# Designing a minibinder for HupH

The target is the HupH hydrogenase expression protein C-terminal domain-containing protein from Pseudomonadota.

Target sequence: MNGNAAPLLHEIAALLDSLARTGEGGSVQLNGLPLLPGDYEALQEALGEGELSAELQALGLTQIRETALHGVWWVTHRNSAHEVMTESIEVTRCPALLQTPAEDVSEAAQRLRERLQAN

Starting binder sequence: AEAYKRMLLKQMRTIFQAIIGEAKVESGEYDEVMEKHLSLFADEIEGVEDLGVIQRIYQKHFLEGFRAKINAERRLMREAARKQ

Structure prediction before any mutation:
């Protein structure tokens, strides 16, 4: 493995170790790192592709995919012009963006109850 | 350590300002969610010398600020759809 992908994989491994041992992982932001296209390809090959993916449309498109290393997620946010605004590796059991905010759940529950009581 | 702190502060602000631009808020305008996490990051790294600790604090506030902004926009989208 050449280039700057190896240090990133070592950092991801440390986060995954922490996730496995304590339940706390972390994230690595890829923006601003001196990565060449070959480094991105090597990182993608090393991490692989898992079974889960999601897309969220707000302020552009966020694509979330689990890699073949369960608990390691590749997250890319693009603007409406399809430019990458942020790209990160999240090491977690479930990416935070996929978790519905508690206040949104409460509002939805109230609205459903109101709908069921109408008429 | 101080140079690294300044670099990460600039990076977080730059990325957050770009995301705010998608919401049609001018890049010079201060977004409450983004300002909160920039300020918390700046405060929490004061006096910290360990680069790994600084990086972890950065990742925490970047992720929470990003998540909070995306979810705030989702609420606005839902409200706009309901009023049509």
């Amino acid at each position: 493995m050449n280039g700057n992908a190896a240090p990133l994989l070592h950092e991801i491994a440390a986060l995954l170790d922490s996730l496995a041992r304590t339940g706390e992982g972390g994230s690595v932001q890829l923006n601003g790192l001196p990565l060449l296209p070959g480094d991105y390809e090597a990182l993608q090959e090393a991490l692989g592709e898992g079974e889960l993916s999601a897309e969220l449309q707000a302020l552009g498109l966020t694509q979330i995919r689990e890699t073949a290393l369960h608990g390691v997620w590749w997250v890319t946010h693009r603007n409406s012009a399809h430019e990458v605004m942020t790209e990160s590796i999240e090491v977690t059991r479930c990416p935070a963006l996929l978790q519905t905010p508690a206040e949104d759940v409460s509002e939805a529950a109230q609205r459903l109850r109101e709908r069921l009581q109408a008429n | 350590a101080e140079a690294y702190k300044r670099m990460l502060l600039k990076q977080m602000r730059t990325i957050f300002q770009a995301i705010i631009g998608e919401a049609k808020v001018e890049s010079g305008e201060y977004d409450e969610v983004m300002e909160k996490h920039l300020s918390l990051f700046a405060d929490e790294i004061e006096g910290v010398e360990d680069l790994g600790v600084i990086q972890r604090i950065y990742q925490k506030h970047f992720l929470e600020g990003f998540r909070a902004k995306i979810n705030a926009e989702r609420r606005l989208m839902r409200e706009a759809a309901r009023k049509q």

All structures and effects on binding described here are computed, not measured.

## Helix 1 and the face of helix 3

What happens when the binder changes I to K at position 15, in helix 1, and R to K at position 82, in helix 3?

Prediction: This candidate is predicted to bind worse than its parent, the starting design. Binder I15 only grazes target Q29, N31, M85 and T86, while binder R82 rests against the like-charged target R111. The candidate has no reliable bound structure, and neither change can be blamed alone.

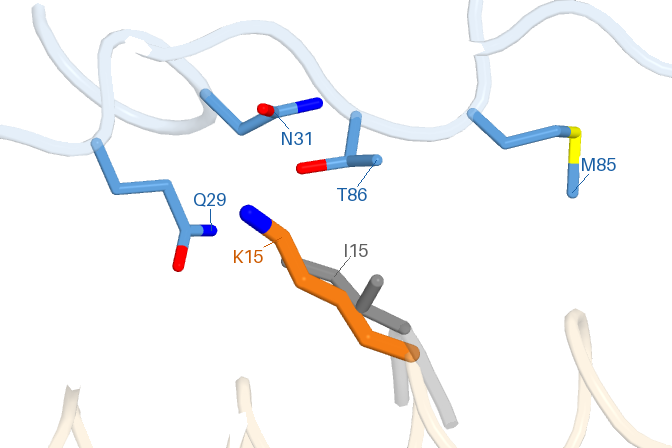
The change of I to K at position 15 is laid onto the parent's pose near target Q29, N31, M85 and T86, with the old side chain gray, the new one orange and target residues blue. The close-ups each come from a single predicted structure, whose polar contacts are dashed; some don't hold up in repeat predictions, and the text doesn't count them.

How does E to L at position 73, in helix 3, fare?

Prediction: The change is predicted to weaken binding. Binder E73 lies against A58 and L59 in a target loop. Leucine might seem a natural partner for these nonpolar residues, yet the candidate cannot be placed with confidence. The position may prefer a polar or acidic group.

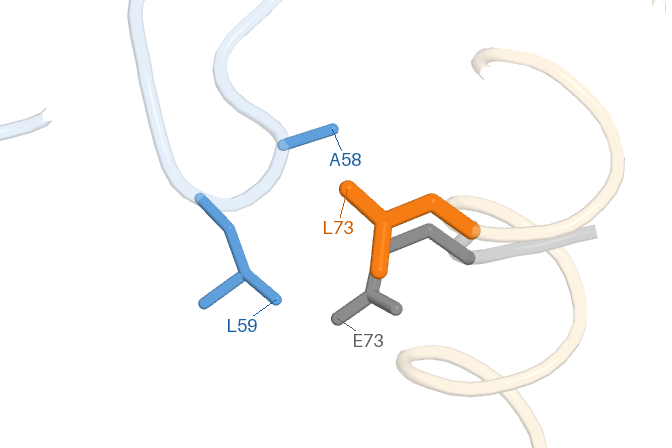
The change of E to L at position 73 is shown with target A58 and L59.

What about M to W at position 77, one turn farther along?

Prediction: The candidate is predicted to bind worse. The binder's flexible M77 touches target A58, and a rigid tryptophan ring may be too bulky there, though no dependable complex is available to confirm it.

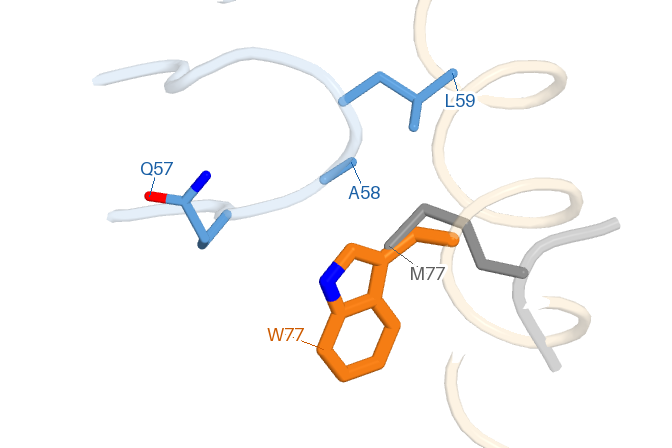
Target Q57, A58 and L59 appear beside the change of M to W at position 77.

What does R to F at position 74, also in helix 3, do?

Prediction: It is predicted to weaken binding. Binder R74 leans on target L56, a contact that arginine's long, flexible stem can make despite its charged tip. A stiff ring may fit less easily, but where the phenylalanine would sit is uncertain.

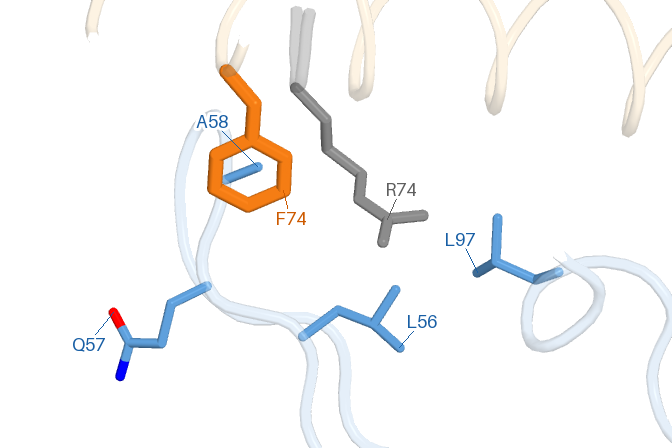
The change of R to F at position 74 is drawn with target L56, Q57, A58 and L97.

Earlier in helix 3, what follows from Y to T at position 58?

Prediction: Weaker binding is predicted. Binder Y58 both lies against target Q29 and hydrogen bonds to it. No trustworthy bound arrangement emerges with threonine, which is probably too short to cover the same surface as the ring.

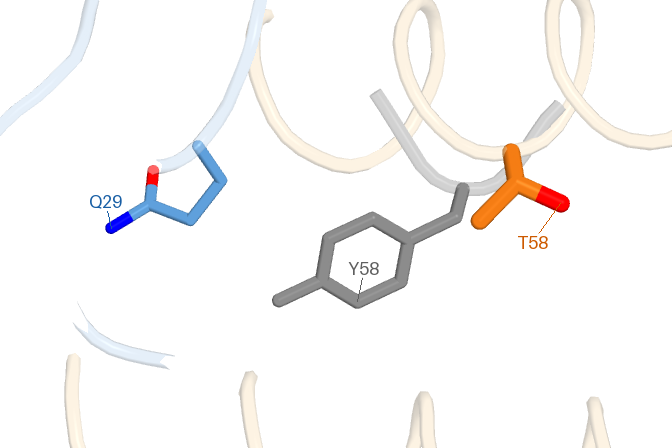
The change of Y to T at position 58 appears next to target Q29.

How does the binder respond to R to N at position 75, late in helix 3?

Prediction: It is predicted to bind worse, so the starting design remains the parent. Binder R75 forms salt bridges with target E103 and D104. The candidate's own contacts are unresolved, but a short, neutral asparagine cannot pair charges with this acidic patch, which may explain the loss.

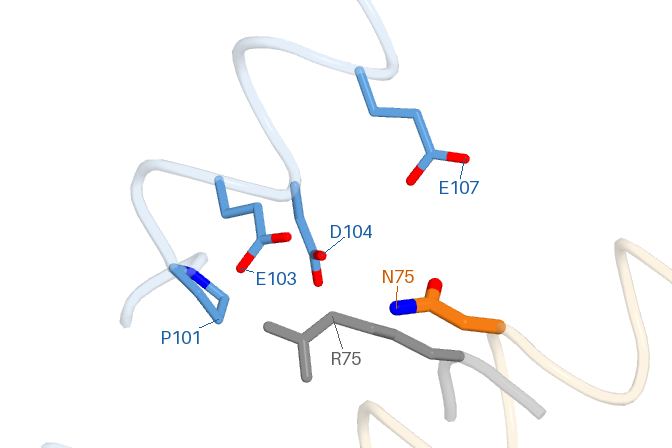
The change of R to N at position 75 is shown with target P101, E103, D104 and E107.

## Around target E11, L97 and P101

What comes of pairing Q to R at position 55 with R to T at position 67, both in helix 3?

Prediction: This candidate is predicted to bind far better and becomes the parent. Where binder Q55 hardly reaches target E11, R55 forms a salt bridge with it. Binder T67 keeps the contacts that R67 makes with target A96 and L97, and a small, uncharged side chain may suit that nonpolar patch.

Elsewhere, binder Q11 gains a hydrogen bond to target Q29, binder Q59 gains a backbone hydrogen bond to target S27, and binder F66 meets target L97. Because the changes come together, the credit belongs to the pair.

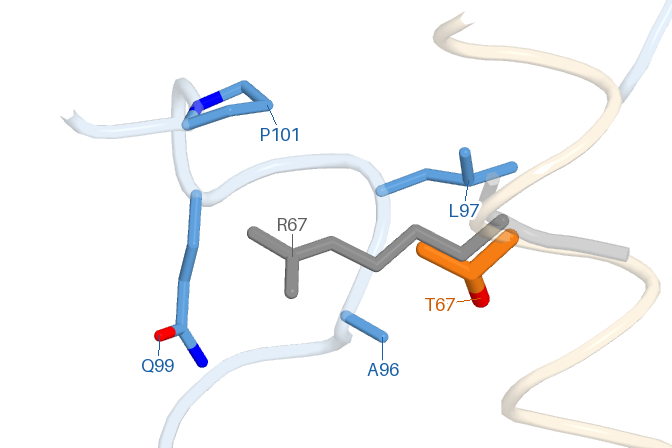
The change of R to T at position 67 is drawn among target A96, L97, Q99 and P101.

What is the effect of N to S at position 71, in helix 3?

Prediction: The change is predicted to weaken binding and is not kept. Binder N71 sits against target P101, which the shorter serine only brushes. A salt bridge from binder R78 to target E107 also disappears. The position seems to need enough reach to meet the proline ring.

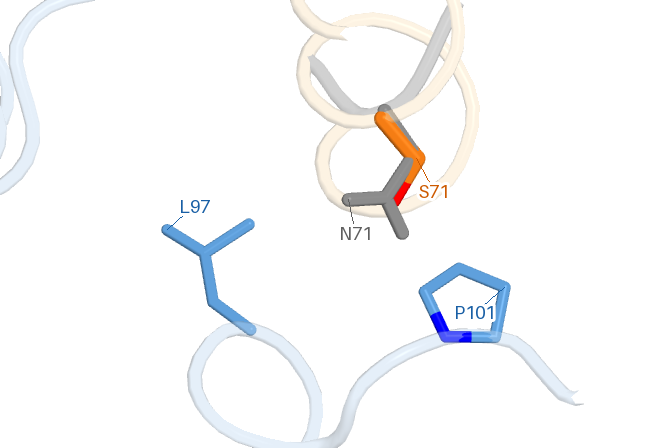
Target L97 and P101 are shown with the change of N to S at position 71.

How does I to S at position 15, in helix 1, combine with I to W at position 70, in helix 3?

Prediction: The combination is predicted to bind far worse. In this parent, binder I15 contacts target N31, whereas S15 has no lasting contact. Binder W70 touches the same target residues as I70: L56, A58, L59 and L97.

Hydrogen bonds from binder Q11 and Y58 to target Q29 are lost, as is the backbone bond from binder Q59 to target S27. The larger ring may shift the helix, or serine may remove useful support, but the two effects cannot be separated.

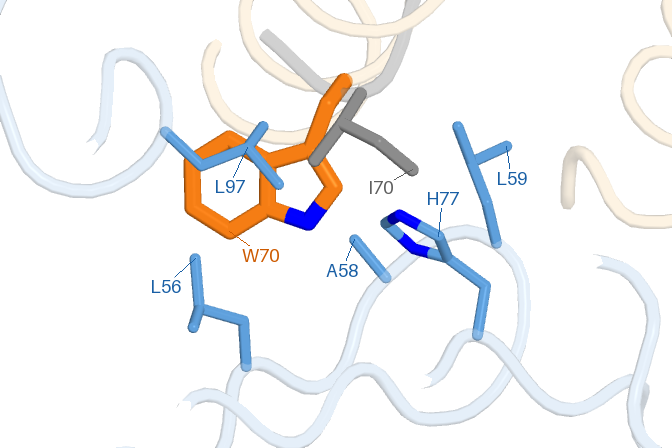
The change of I to W at position 70 appears among target L56, A58, L59, H77 and L97.

What if helix 3 carries both Y to T at position 58 and R to W at position 75?

Prediction: Together they are predicted to weaken binding greatly. In the parent, binder Y58 touches and hydrogen bonds to target Q29, and binder R75 pairs with target E103 and D104. The candidate yields no convincing complex. Threonine at position 58 is already unfavorable in the starting design, and losing the positive charge may add to the cost.

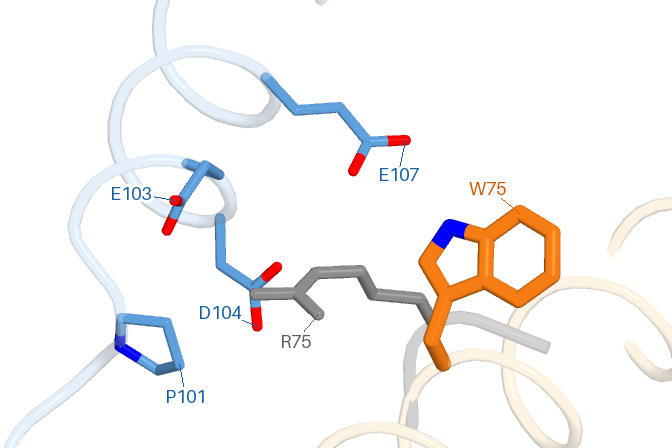
The change of R to W at position 75 is shown beside target P101, E103, D104 and E107.

Where does R to K at position 55, in helix 3, leave the design?

Prediction: It is predicted to bind about as well, and the parent keeps R55. Lysine preserves the salt bridge with target E11, suggesting that either positive side chain serves.

Other contacts trade places. Binder I19 and Y30 meet target H77 and L59, respectively, while binder K69 leaves target L59. The hydrogen bond from binder Q11 to target Q29 and the backbone bond from binder Q59 to target S27 also go.

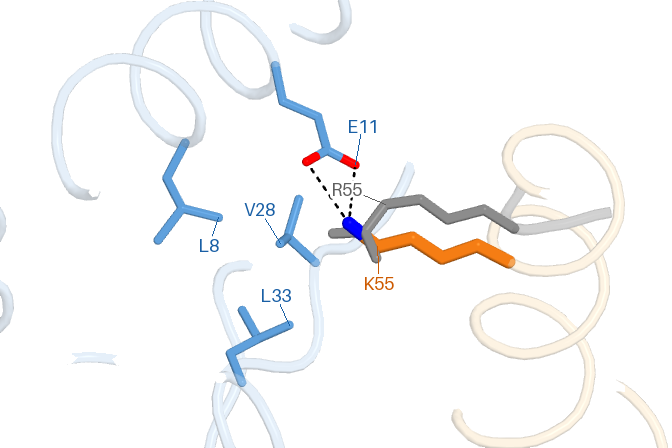
The change of R to K at position 55 is drawn with target L8, E11, V28 and L33.

How does N to H at position 71 compare with the parent?

Prediction: Binding is predicted to stay about the same, so N71 remains. Binder H71 holds the contact with target P101 and adds one with target L97. Alongside the serine result, this suggests that reaching the proline matters more than touching additional surface.

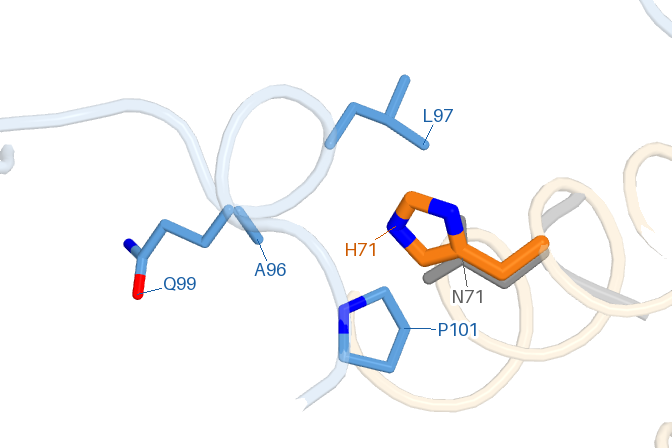
Target A96, L97, Q99 and P101 accompany the change of N to H at position 71.

## The target strands and the L59 loop

What does Q to T at position 11, in helix 1, bring?

Prediction: The change is predicted to leave binding much as it is, and is not carried forward. Binder Q11 hydrogen bonds to target Q29, while T11 makes no consistent target contact. Binder I19 meanwhile meets target H77. Either the lost bond is worth little or the new contact offsets it.

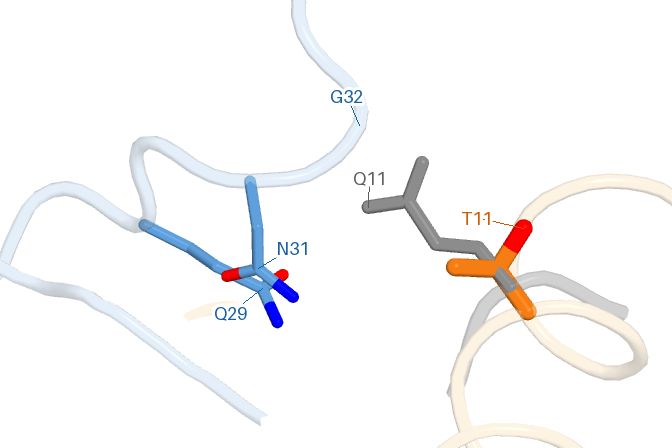
The change of Q to T at position 11 is shown near target Q29, N31 and G32.

What happens with Q to D at position 59, in helix 3?

Prediction: This change is predicted to strengthen binding and joins the parent. Binder D59 retains the backbone hydrogen bond that Q59 makes to target S27. Its side chain now lies against target V28 and Q29 instead of S27, and hydrogen bonds to the backbone of Q29.

A short carboxylate is a good partner for a backbone NH, which may outweigh the nearby negative charge of target E11. Binder I19 also gains contact with target H77. The improvement comes even though binder Q11 and Y58 lose their hydrogen bonds to target Q29 and binder F66 leaves target T86.

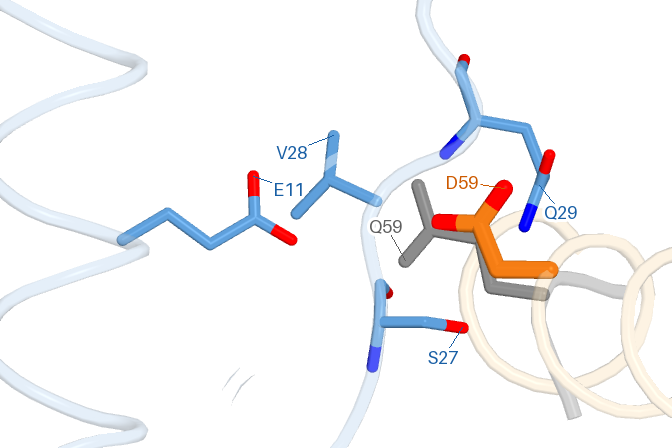
The change of Q to D at position 59 appears with target E11, S27, V28 and Q29.

What is the result of K to L at position 69, in helix 3?

Prediction: The candidate is predicted to bind better and becomes the parent. Binder K69 rests on target L59, which L69 only skims, while binder Y30 in helix 2 comes into contact with that same residue. Binder I19, L63 and R75 lose their packing against target M85, A96 and D104, respectively. These contacts do not clearly explain the gain, although leucine may help the binder's helices settle together.

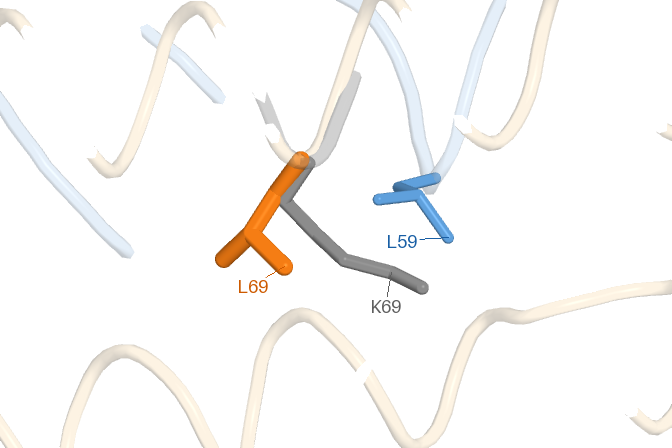
The change of K to L at position 69 is drawn beside target L59.

How does L to S at position 63, in helix 3, turn out?

Prediction: Little difference in binding is predicted, and L63 stays. Binder L63 lies against target E90, whereas S63 hydrogen bonds to it. Binder D59 also loses its backbone bond to target S27, so gains and losses may cancel.

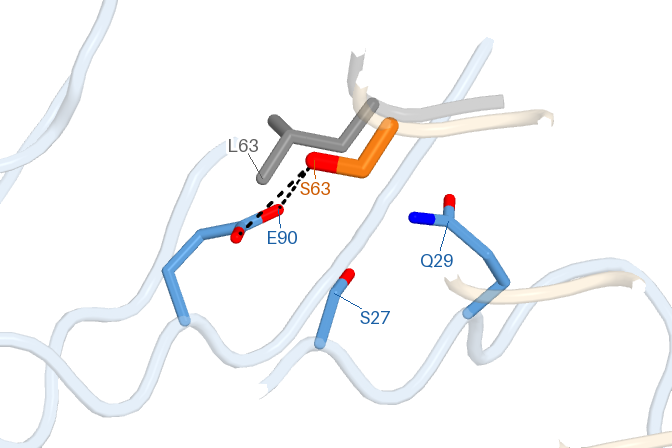
Target S27, Q29 and E90 are shown with the change of L to S at position 63.

What does E to D at position 73, in helix 3, do?

Prediction: It is predicted to strengthen binding and is kept. Like E73, binder D73 touches target A58 and L59, but it adds a hydrogen bond to the backbone of L59. The shorter side chain probably places its carboxylate better against the loop. Leucine, tried here earlier, has no side-chain group that could form this bond.

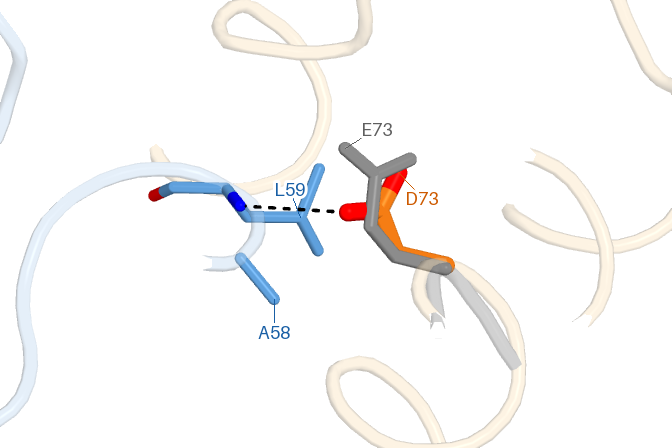
The change of E to D at position 73 appears beside target A58 and L59.

## The whole interface

The best design overall is predicted to bind far better than the start. It carries Q to R at position 55, Q to D at position 59, R to T at position 67, K to L at position 69 and E to D at position 73.

Final binder sequence: AEAYKRMLLKQMRTIFQAIIGEAKVESGEYDEVMEKHLSLFADEIEGVEDLGVIRRIYDKHFLEGFTALINADRRLMREAARKQ

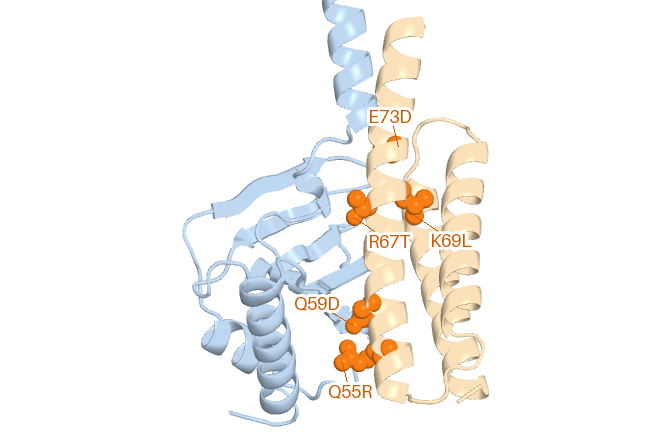
The final complex shows the target in pale blue and the binder in pale orange, with side chains that differ from the start as orange spheres.

The predictions favor an interface carried by binder helix 3. At its center, F62 meets target Q29 and T86, F66 meets target H77 and L97, and I70 meets target A58, L59 and L97. From the other helices, binder I19, E22 and Y30 gather around target L59, with E22 also hydrogen bonding to target S80.

Around this core, they favor short acidic side chains at binder positions 59 and 73 to bond with the target backbone, and leucine over lysine at 69. A positive charge at 55, facing target E11, is favored in combination with threonine at 67. Binder R78 and R82 complement the acidic target patch at D104 and E107.

The predictions argue for keeping tyrosine at binder position 58, enough reach at 71 to touch target P101, and arginine at 75, although its salt bridges are not among the final contacts. They disfavor leucine at 73 and the aromatic replacements tried at 74 and 77. Polar residues at 15 and tryptophan at 70 also warrant caution, though those appear only in paired changes.